Engineer: The target is a putative pterin-4-alpha-carbinolamine dehydratase, with this sequence: MSHKLTGSARETALAGLPGWTDVPGRNAMTKSFKFADFNAAFGFMTRVALAAEKANHHPEWFNVYNRVEVILSTHDSGGVTDKDIALAQFMESVSGG

The starting nanobody, numbered sequentially along its chain, is: QVQLVESGGGLVQPGGSLRLSCVASGFDSYSHVNNWFRQAPGKEREFVAGVLVLMRKTYYADSVKGRFTVSRDDAKNTVYLQMNSLKPEDTGVYYCKRYNEDLDRFLWGQGTQVTVSS

This is the structural model for those sequences.
Amino acid sequence: MSHKLTGSARETALAGLPGWTDVPGRNAMTKSFKFADFNAAFGFMTRVALAAEKANHHPEWFNVYNRVEVILSTHDSGGVTDKDIALAQFMESVSGG
Amino acid sequence: QVQLVESGGGLVQPGGSLRLSCVASGFDSYSHVNNWFRQAPGKEREFVAGVLVLMRKTYYADSVKGRFTVSRDDAKNTVYLQMNSLKPEDTGVYYCKRYNEDLDRFLWGQGTQVTVSS
């Protein structure tokens, strides 16, 4: 169902997501988020988890205290798809408070 | 002040080794992505190696796999690039690029010259 983004479509999508970058050697995108404290970081993860479950599309992520490091990719498509872009956009919308 | 400073470049013979350092000021020691790039004369800047800090995942350009190793010293907020079995095609200015979460942007160092020549 989801199609891998390539070429200019991929570049355009990433240009709209400051702080996200490619993971060379994997067709994936990554960003780290920093929060004031653990409560803020966990609240972010909780809001994202609800959106991810509703979309049936989940991040690879890692949390230490006030930081959340995220990798997005669509395994079935072998790379970054519009599902990854949509989830990244949601993460950005809730990361600022 | 917020900055990245590369060092360790120099002139080396083919087959030789160099270790580059990138010292970060104004960055949290847990900042996200640490990347090395290089630029040969007349060419575009190209990715060399990088590390995802929290996950401790490293990644390399195909042209340097098995020869270059990226590592970190968190106490010194420093990233290293160990370059072995150097070839003339590795010649260029090497830059480090690192994400600053407080500024929400990537920053570049000024670069260090590596020359591999017989």
């Amino acid at each position: 169902m989801s199609h891998k983004l390539t070429g200019s479509a991929r570049e355009t999508a990433l240009a709209g997501l400051p702080g996200w970058t490619d993971v060379p050697g994997r067709n994936a995108m990554t960003k780290s988020f920093k929060f004031a404290d653990f409560n803020a970081a966990f609240g972010f993860m909780t809001r994202v988890a609800l959106a991810a479950e509703k979309a049936n599309h989940h991040p690879e992520w890692f949390n230490v205290y006030n930081r959340v490091e995220v990798i997005l990719s669509t395994h079935d498509s072998g790379g970054v798809t519009d599902k990854d872009i949509a989830l990244a956009q949601f993460m950005e919308s809730v990361s600022g408070g | 002040q917020v900055q990245l400073v590369e060092s360790g470049g120099g002139l080396v013979q083919p087959g030789g080794s160099l270790r580059l350092s990138c010292v970060a000021s104004g960055f949290d020691s847990y900042s996200h992505v640490n990347n090395w790039f290089r630029q040969a004369p007349g060419k575009e800047r190209e990715f060399v190696a990088g590390v995802l800090v929290l996950m401790r995942k490293t990644y390399y350009a195909d042209s340097v796999k098995g020869r270059f190793t990226v590592s970190r010293d968190d106490a010194k907020n420093t990233v290293y690039l160990q370059m072995n079995s150097l070839k003339p095609e590795d010649t260029g200015v090497y830059y480090c690029k690192r994400y600053n979460e407080d500024l929400d942007r990537f920053l570049w160092g000024q670069g260090t010259q590596v020359t591999v020549s017989s």

Analyst: All the structures and binding effects here are computed, not measured.

Engineer: What does L54P+D102N do to the binder?

Analyst: It is predicted to impair binding severely, and no reliable pose emerges. In the starting design, L54 in CDR2 lies against target F62, V64, R67 and E69 and makes a backbone hydrogen bond to E69. D102 in CDR3 forms a salt bridge with target K34. Proline has no backbone NH and asparagine no charge, so either could be responsible.

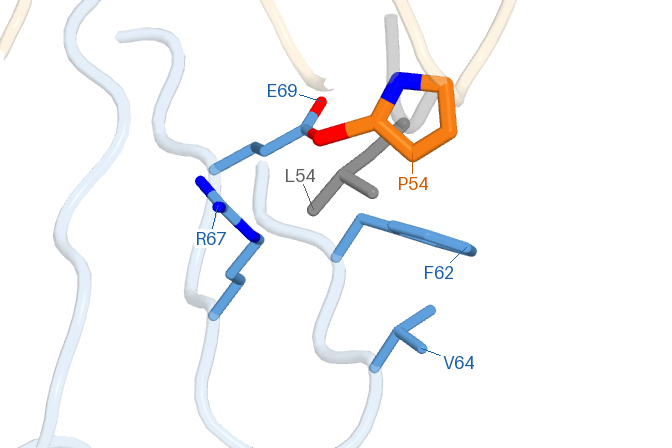
L54P beside target F62, V64, R67 and E69, with the old side chain gray, the new one orange and target residues blue. Here and below, any dashes link polar atoms that lie close in one sampled model; the text follows the consensus of the predictions, so the two can differ.

Engineer: How about N34D+V53T?

Analyst: This mutant comes out ahead in the prediction and becomes the current lead. CDR1 position 34 has no steady target contact in either form, and CDR2 position 53 goes from a backbone hydrogen bond with target E69 to a glancing touch. Binder N35 gains target P24, while binder D28 loses R67 and L52 loses T30. These contacts don't explain the gain.

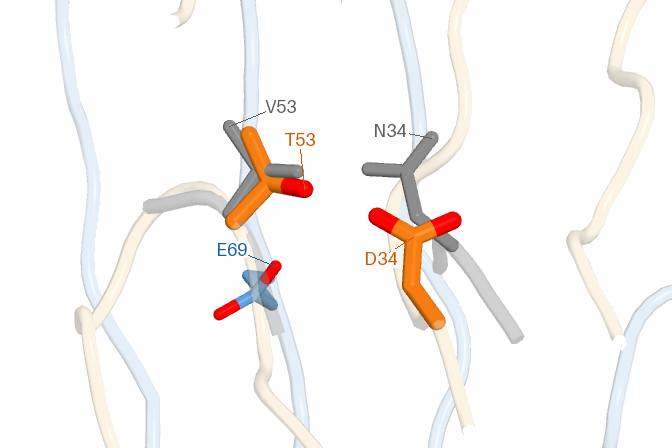
N34D+V53T, with target E69.

Engineer: And K57E+Y99S?

Analyst: Predicted binding is reduced. K57 in CDR2 pairs with target E60 but sits near the positive R26. Glutamate reverses this, pairing with R26 and facing the negative E60, so one repulsion replaces another. In CDR3, serine gives up the light touch of Y99 on target G19. Either change could contribute.

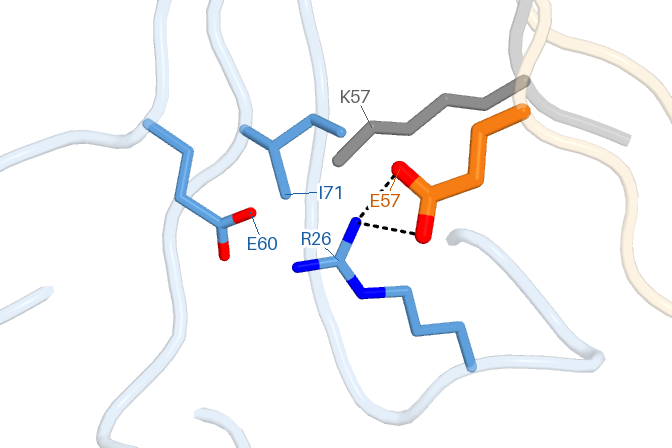
K57E, with target R26, E60 and I71.

Engineer: What happens with Y30F+Y59R?

Analyst: It is predicted to destabilize the complex greatly, leaving no dependable pose. In the current lead, Y30 in CDR1 rests against target R67, and Y59 in CDR2 against V23 and R26. Phenylalanine removes a hydroxyl, and arginine would put a positive charge near R26. That repulsion is plausible, but the changes aren't separated.

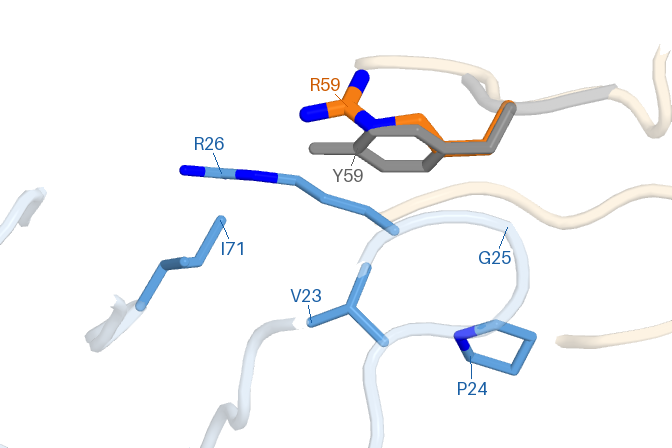
Y59R, with target V23, P24, G25, R26 and I71.

Engineer: What about Y59S+D104T?

Analyst: It falls far behind in the prediction. S59 touches target P24 and hydrogen-bonds to its backbone, but loses the tyrosine's contacts with V23 and R26. In CDR3, D104 only grazes target P18 and G19, and threonine makes no steady contact. Losing the ring seems the likelier cause, though it isn't isolated.

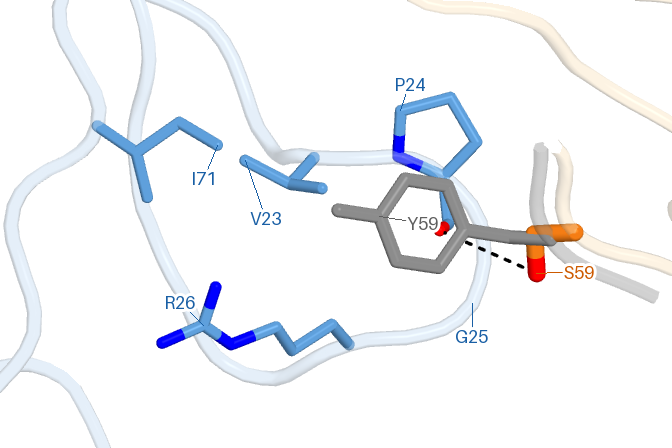
Y59S, with target V23, P24, G25, R26 and I71.

Engineer: How does H32Y fare?

Analyst: It is computed to be strongly unfavorable, and the binder can't be placed with confidence. H32 in CDR1 lies against K31 and S32 on a target strand. The longer tyrosine may not fit there.

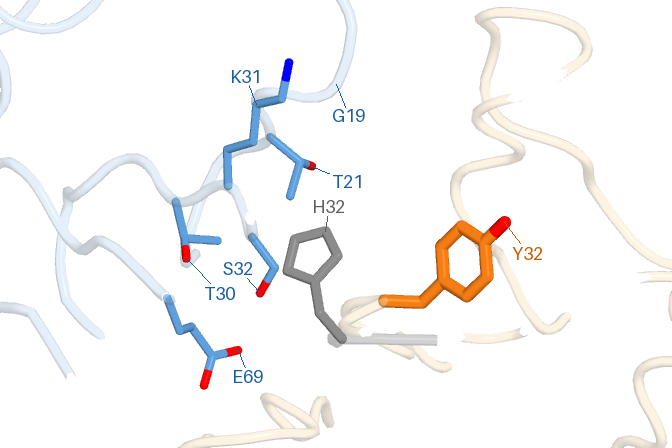
H32Y, with target G19, T21, T30, K31, S32 and E69.

Engineer: And L52E+F106Y?

Analyst: Predicted binding is sharply reduced, with no trustworthy pose. L52 in CDR2 contacts target I71, and F106 in CDR3 contacts T21. Glutamate would bring a charge against nonpolar I71 and near the negative E69, which looks costly, but the added hydroxyl at 106 may matter too.

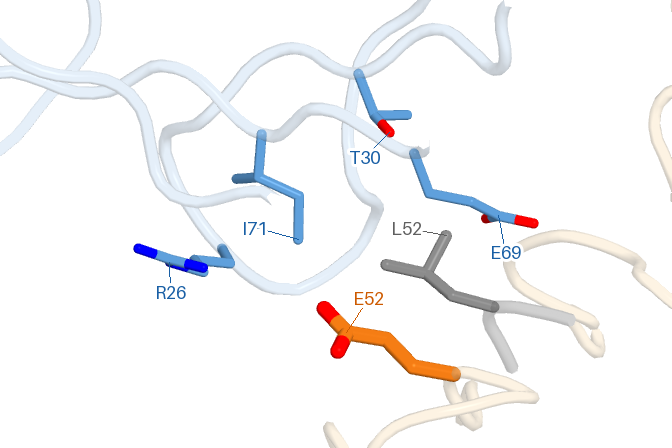
L52E, with target R26, T30, E69 and I71.

Engineer: What does L54E do?

Analyst: It is predicted to impair binding greatly. Glutamate keeps the backbone hydrogen bond to target E69 and still touches F62 and E69, but loses V64 and R67. No salt bridge with R67 appears. A carboxylate probably suits neither the hydrophobic patch nor the neighboring acid.

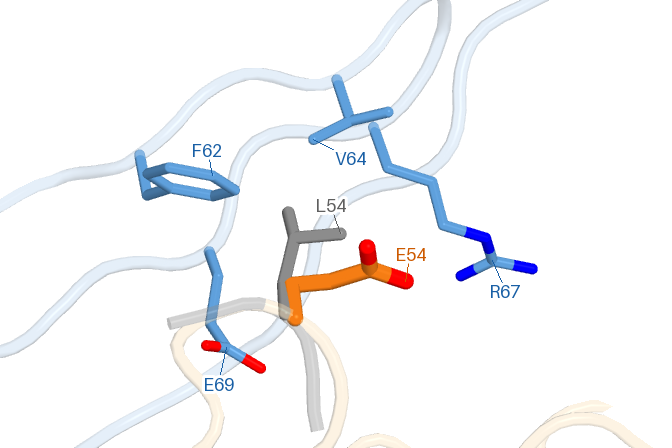
L54E, with target F62, V64, R67 and E69.

Engineer: How about G50E+Y99Q?

Analyst: This mutant is computed to be highly unfavorable and yields no credible pose. G50 in CDR2 has no steady target contact, and Y99 only brushes target G19, so lost contacts explain little. Glutamate might crowd the space glycine leaves, or the ring at 99 might be missed.

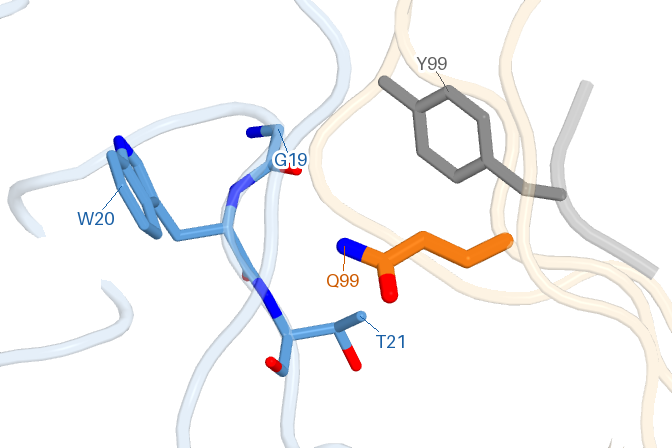
Y99Q laid onto the earlier design's pose, with target G19, W20 and T21.

Engineer: And Y99W?

Analyst: It is predicted to stabilize the complex, so it joins N34D+V53T in the current lead. Tryptophan settles against target G19, which tyrosine scarcely reaches. Glycine leaves the loop backbone exposed, and the broader ring probably covers it better.

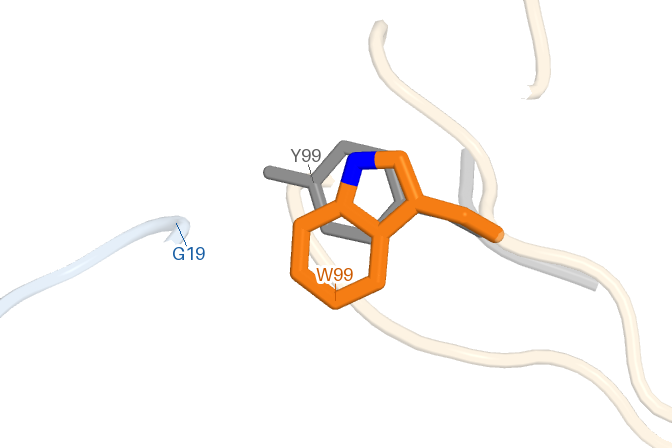
Y99W, with target G19.

Engineer: What happens with L54G?

Analyst: It comes out behind in the prediction. Glycine keeps the backbone hydrogen bond to target E69 but loses all of leucine's side-chain packing. Binder M55 also loses its backbone bond to E69, while Y30 gains a hydrogen bond there. The penalty is milder than for L54E, suggesting that a misplaced charge costs more than a gap.

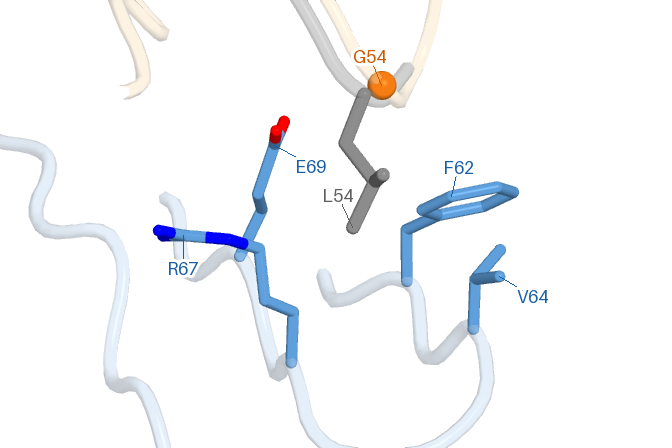
L54G, with target F62, V64, R67 and E69.

Engineer: What about N35D?

Analyst: Predicted binding is reduced. Both side chains at this CDR1 position touch target P24, so the contacts don't show why. A charge beside the nonpolar proline, and next to binder D34, may be poorly tolerated.

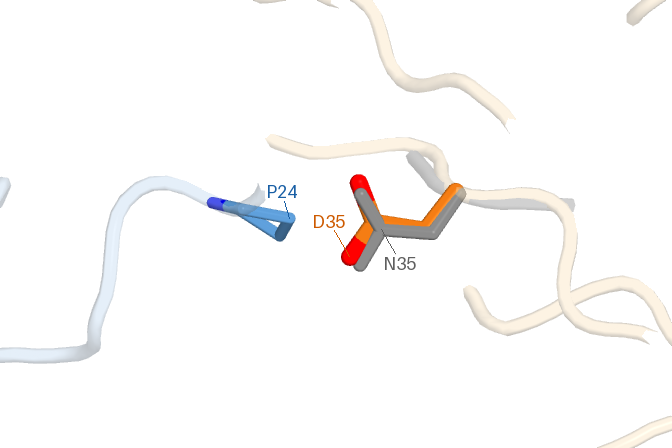
N35D, with target P24.

Engineer: How does N35S+L52F fare?

Analyst: It is predicted to improve binding greatly, and both changes enter the current lead. S35 still touches target P24. Where L52 meets only target I71, phenylalanine spans V23, T30, E69 and I71. Binder H32 gains a hydrogen bond to T30, framework F37 reaches P24 and L54 adds N63, although W99 leaves G19. The ring plausibly fills space between the target's loop and strands, but the credit belongs to the pair.

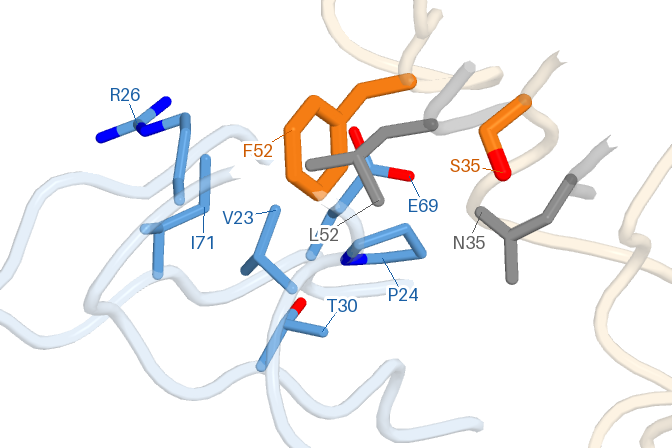
N35S+L52F, with target V23, P24, R26, T30, E69 and I71.

Engineer: And F52L+T53V?

Analyst: This is computed to be unfavorable. Leucine touches target V23, P24, E69 and I71 but misses T30, while position 53 just skims E69 either way. The new contacts of binder H32, F37 and L54 vanish, though W99 regains G19 and M55 adds V70. That supports a role for the ring at 52, without ruling out one for threonine.

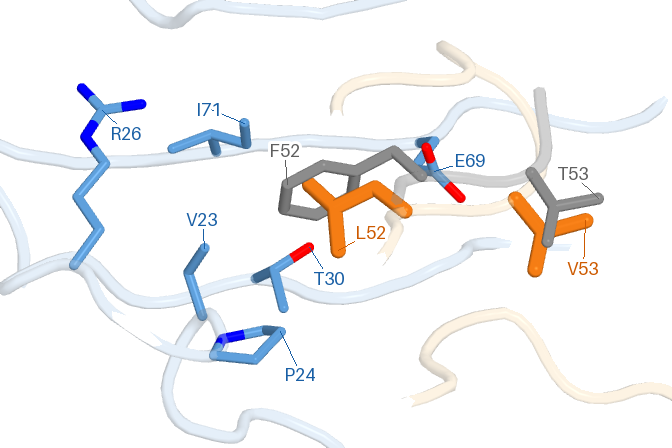
F52L+T53V, with target V23, P24, R26, T30, E69 and I71.

Engineer: What does D104R do?

Analyst: Predicted binding is essentially unchanged, so the current lead keeps aspartate. D104 grazes target G19, and arginine grazes P18 and G19. Binder H32 adds some packing against T30. Tolerating a charge reversal suggests that 104 is peripheral.

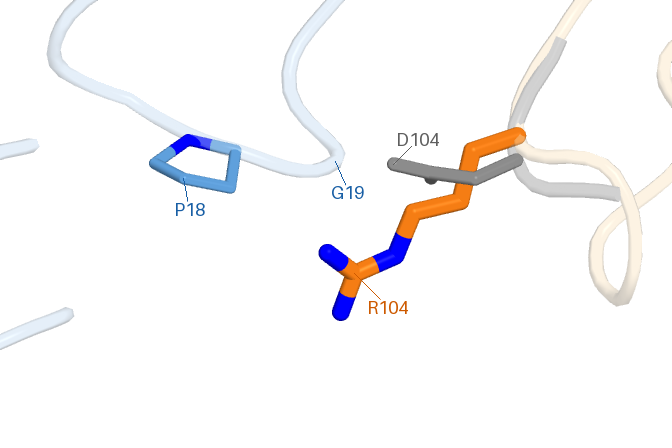
D104R, with target P18 and G19.

Engineer: How about H32W+T53K?

Analyst: It is predicted to destabilize the complex severely. Tryptophan lies against target T30, K31 and S32 but lacks histidine's hydrogen bond to T30. K53 makes a backbone hydrogen bond to E69, with no salt bridge. Binder V33 loses P24, L54 loses N63, and Y59 loses a hydrogen bond to the P24 backbone. As with H32Y, bulk at 32 may be the trouble, though lysine could contribute.

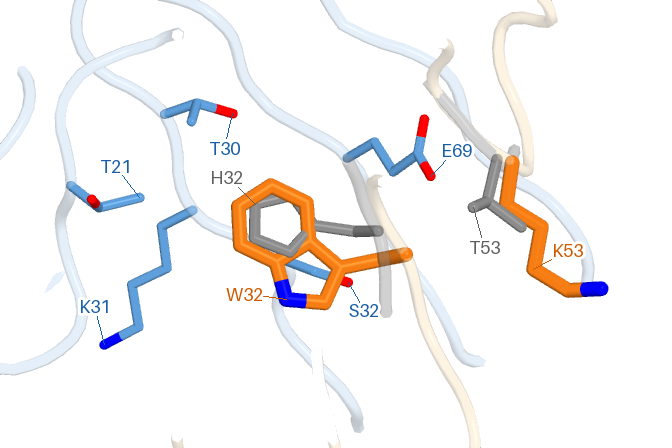
H32W+T53K, with target T21, T30, K31, S32 and E69.

Engineer: And Y59T?

Analyst: It comes out far behind in the prediction. Tyrosine lies against target V23 and R26 and hydrogen-bonds to the P24 backbone, whereas threonine makes no steady contact. Binder L54 also loses N63, and K97 loses P24. This single change suggests the loop needs tyrosine's reach and flat face, consistent with the serine and arginine mutants.

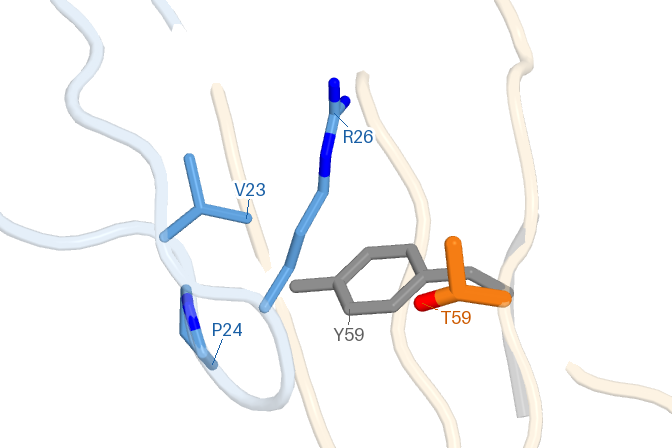
Y59T, with target V23, P24 and R26.

Engineer: Which design is best overall?

Analyst: The one carrying N34D+N35S+L52F+V53T+Y99W. Its predicted binding is far better than the start's, and its interface is modelled with confidence: QVQLVESGGGLVQPGGSLRLSCVASGFDSYSHVDSWFRQAPGKEREFVAGVFTLMRKTYYADSVKGRFTVSRDDAKNTVYLQMNSLKPEDTGVYYCKRWNEDLDRFLWGQGTQVTVSS

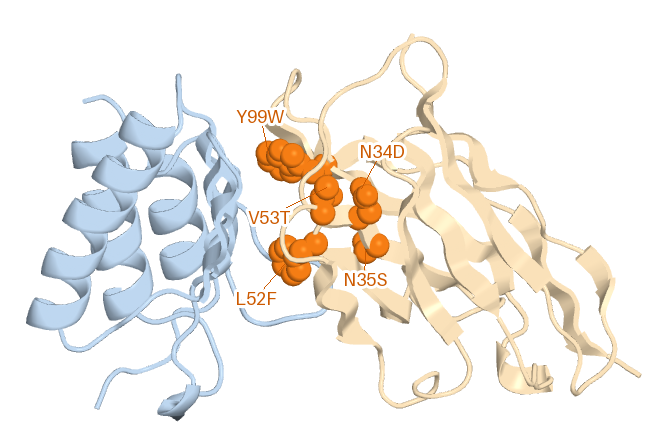
The whole final complex, target pale blue and binder pale orange, with side chains that differ from the start as orange spheres.

Engineer: What does this target want from a binder?

Analyst: The predictions favor a largely hydrophobic CDR2 against the target's strands. Binder L54 covers F62 and V64, M55 lies along W61, F62 and I71, and both make backbone hydrogen bonds to E69. Phenylalanine at 52, introduced alongside the small, neutral S35, links those strands to the loop at V23.

That loop appears to suit aromatic side chains: binder Y59 against V23 and R26, F37 and F47 around P24, and W99 and F106 at T21. Histidine at 32 offers a compact ring and a hydrogen bond to target T30. Binder K57 and E101 form salt bridges with E60 and R67, while 104 tolerates either charge.

The predictions argue against acids at 35 and 54, removing the side chain at 54, a larger ring at 32 and a short side chain at 59. Proline at 54 and glutamate at 50, 52 or 57 are also suspect, though each appears only alongside another change.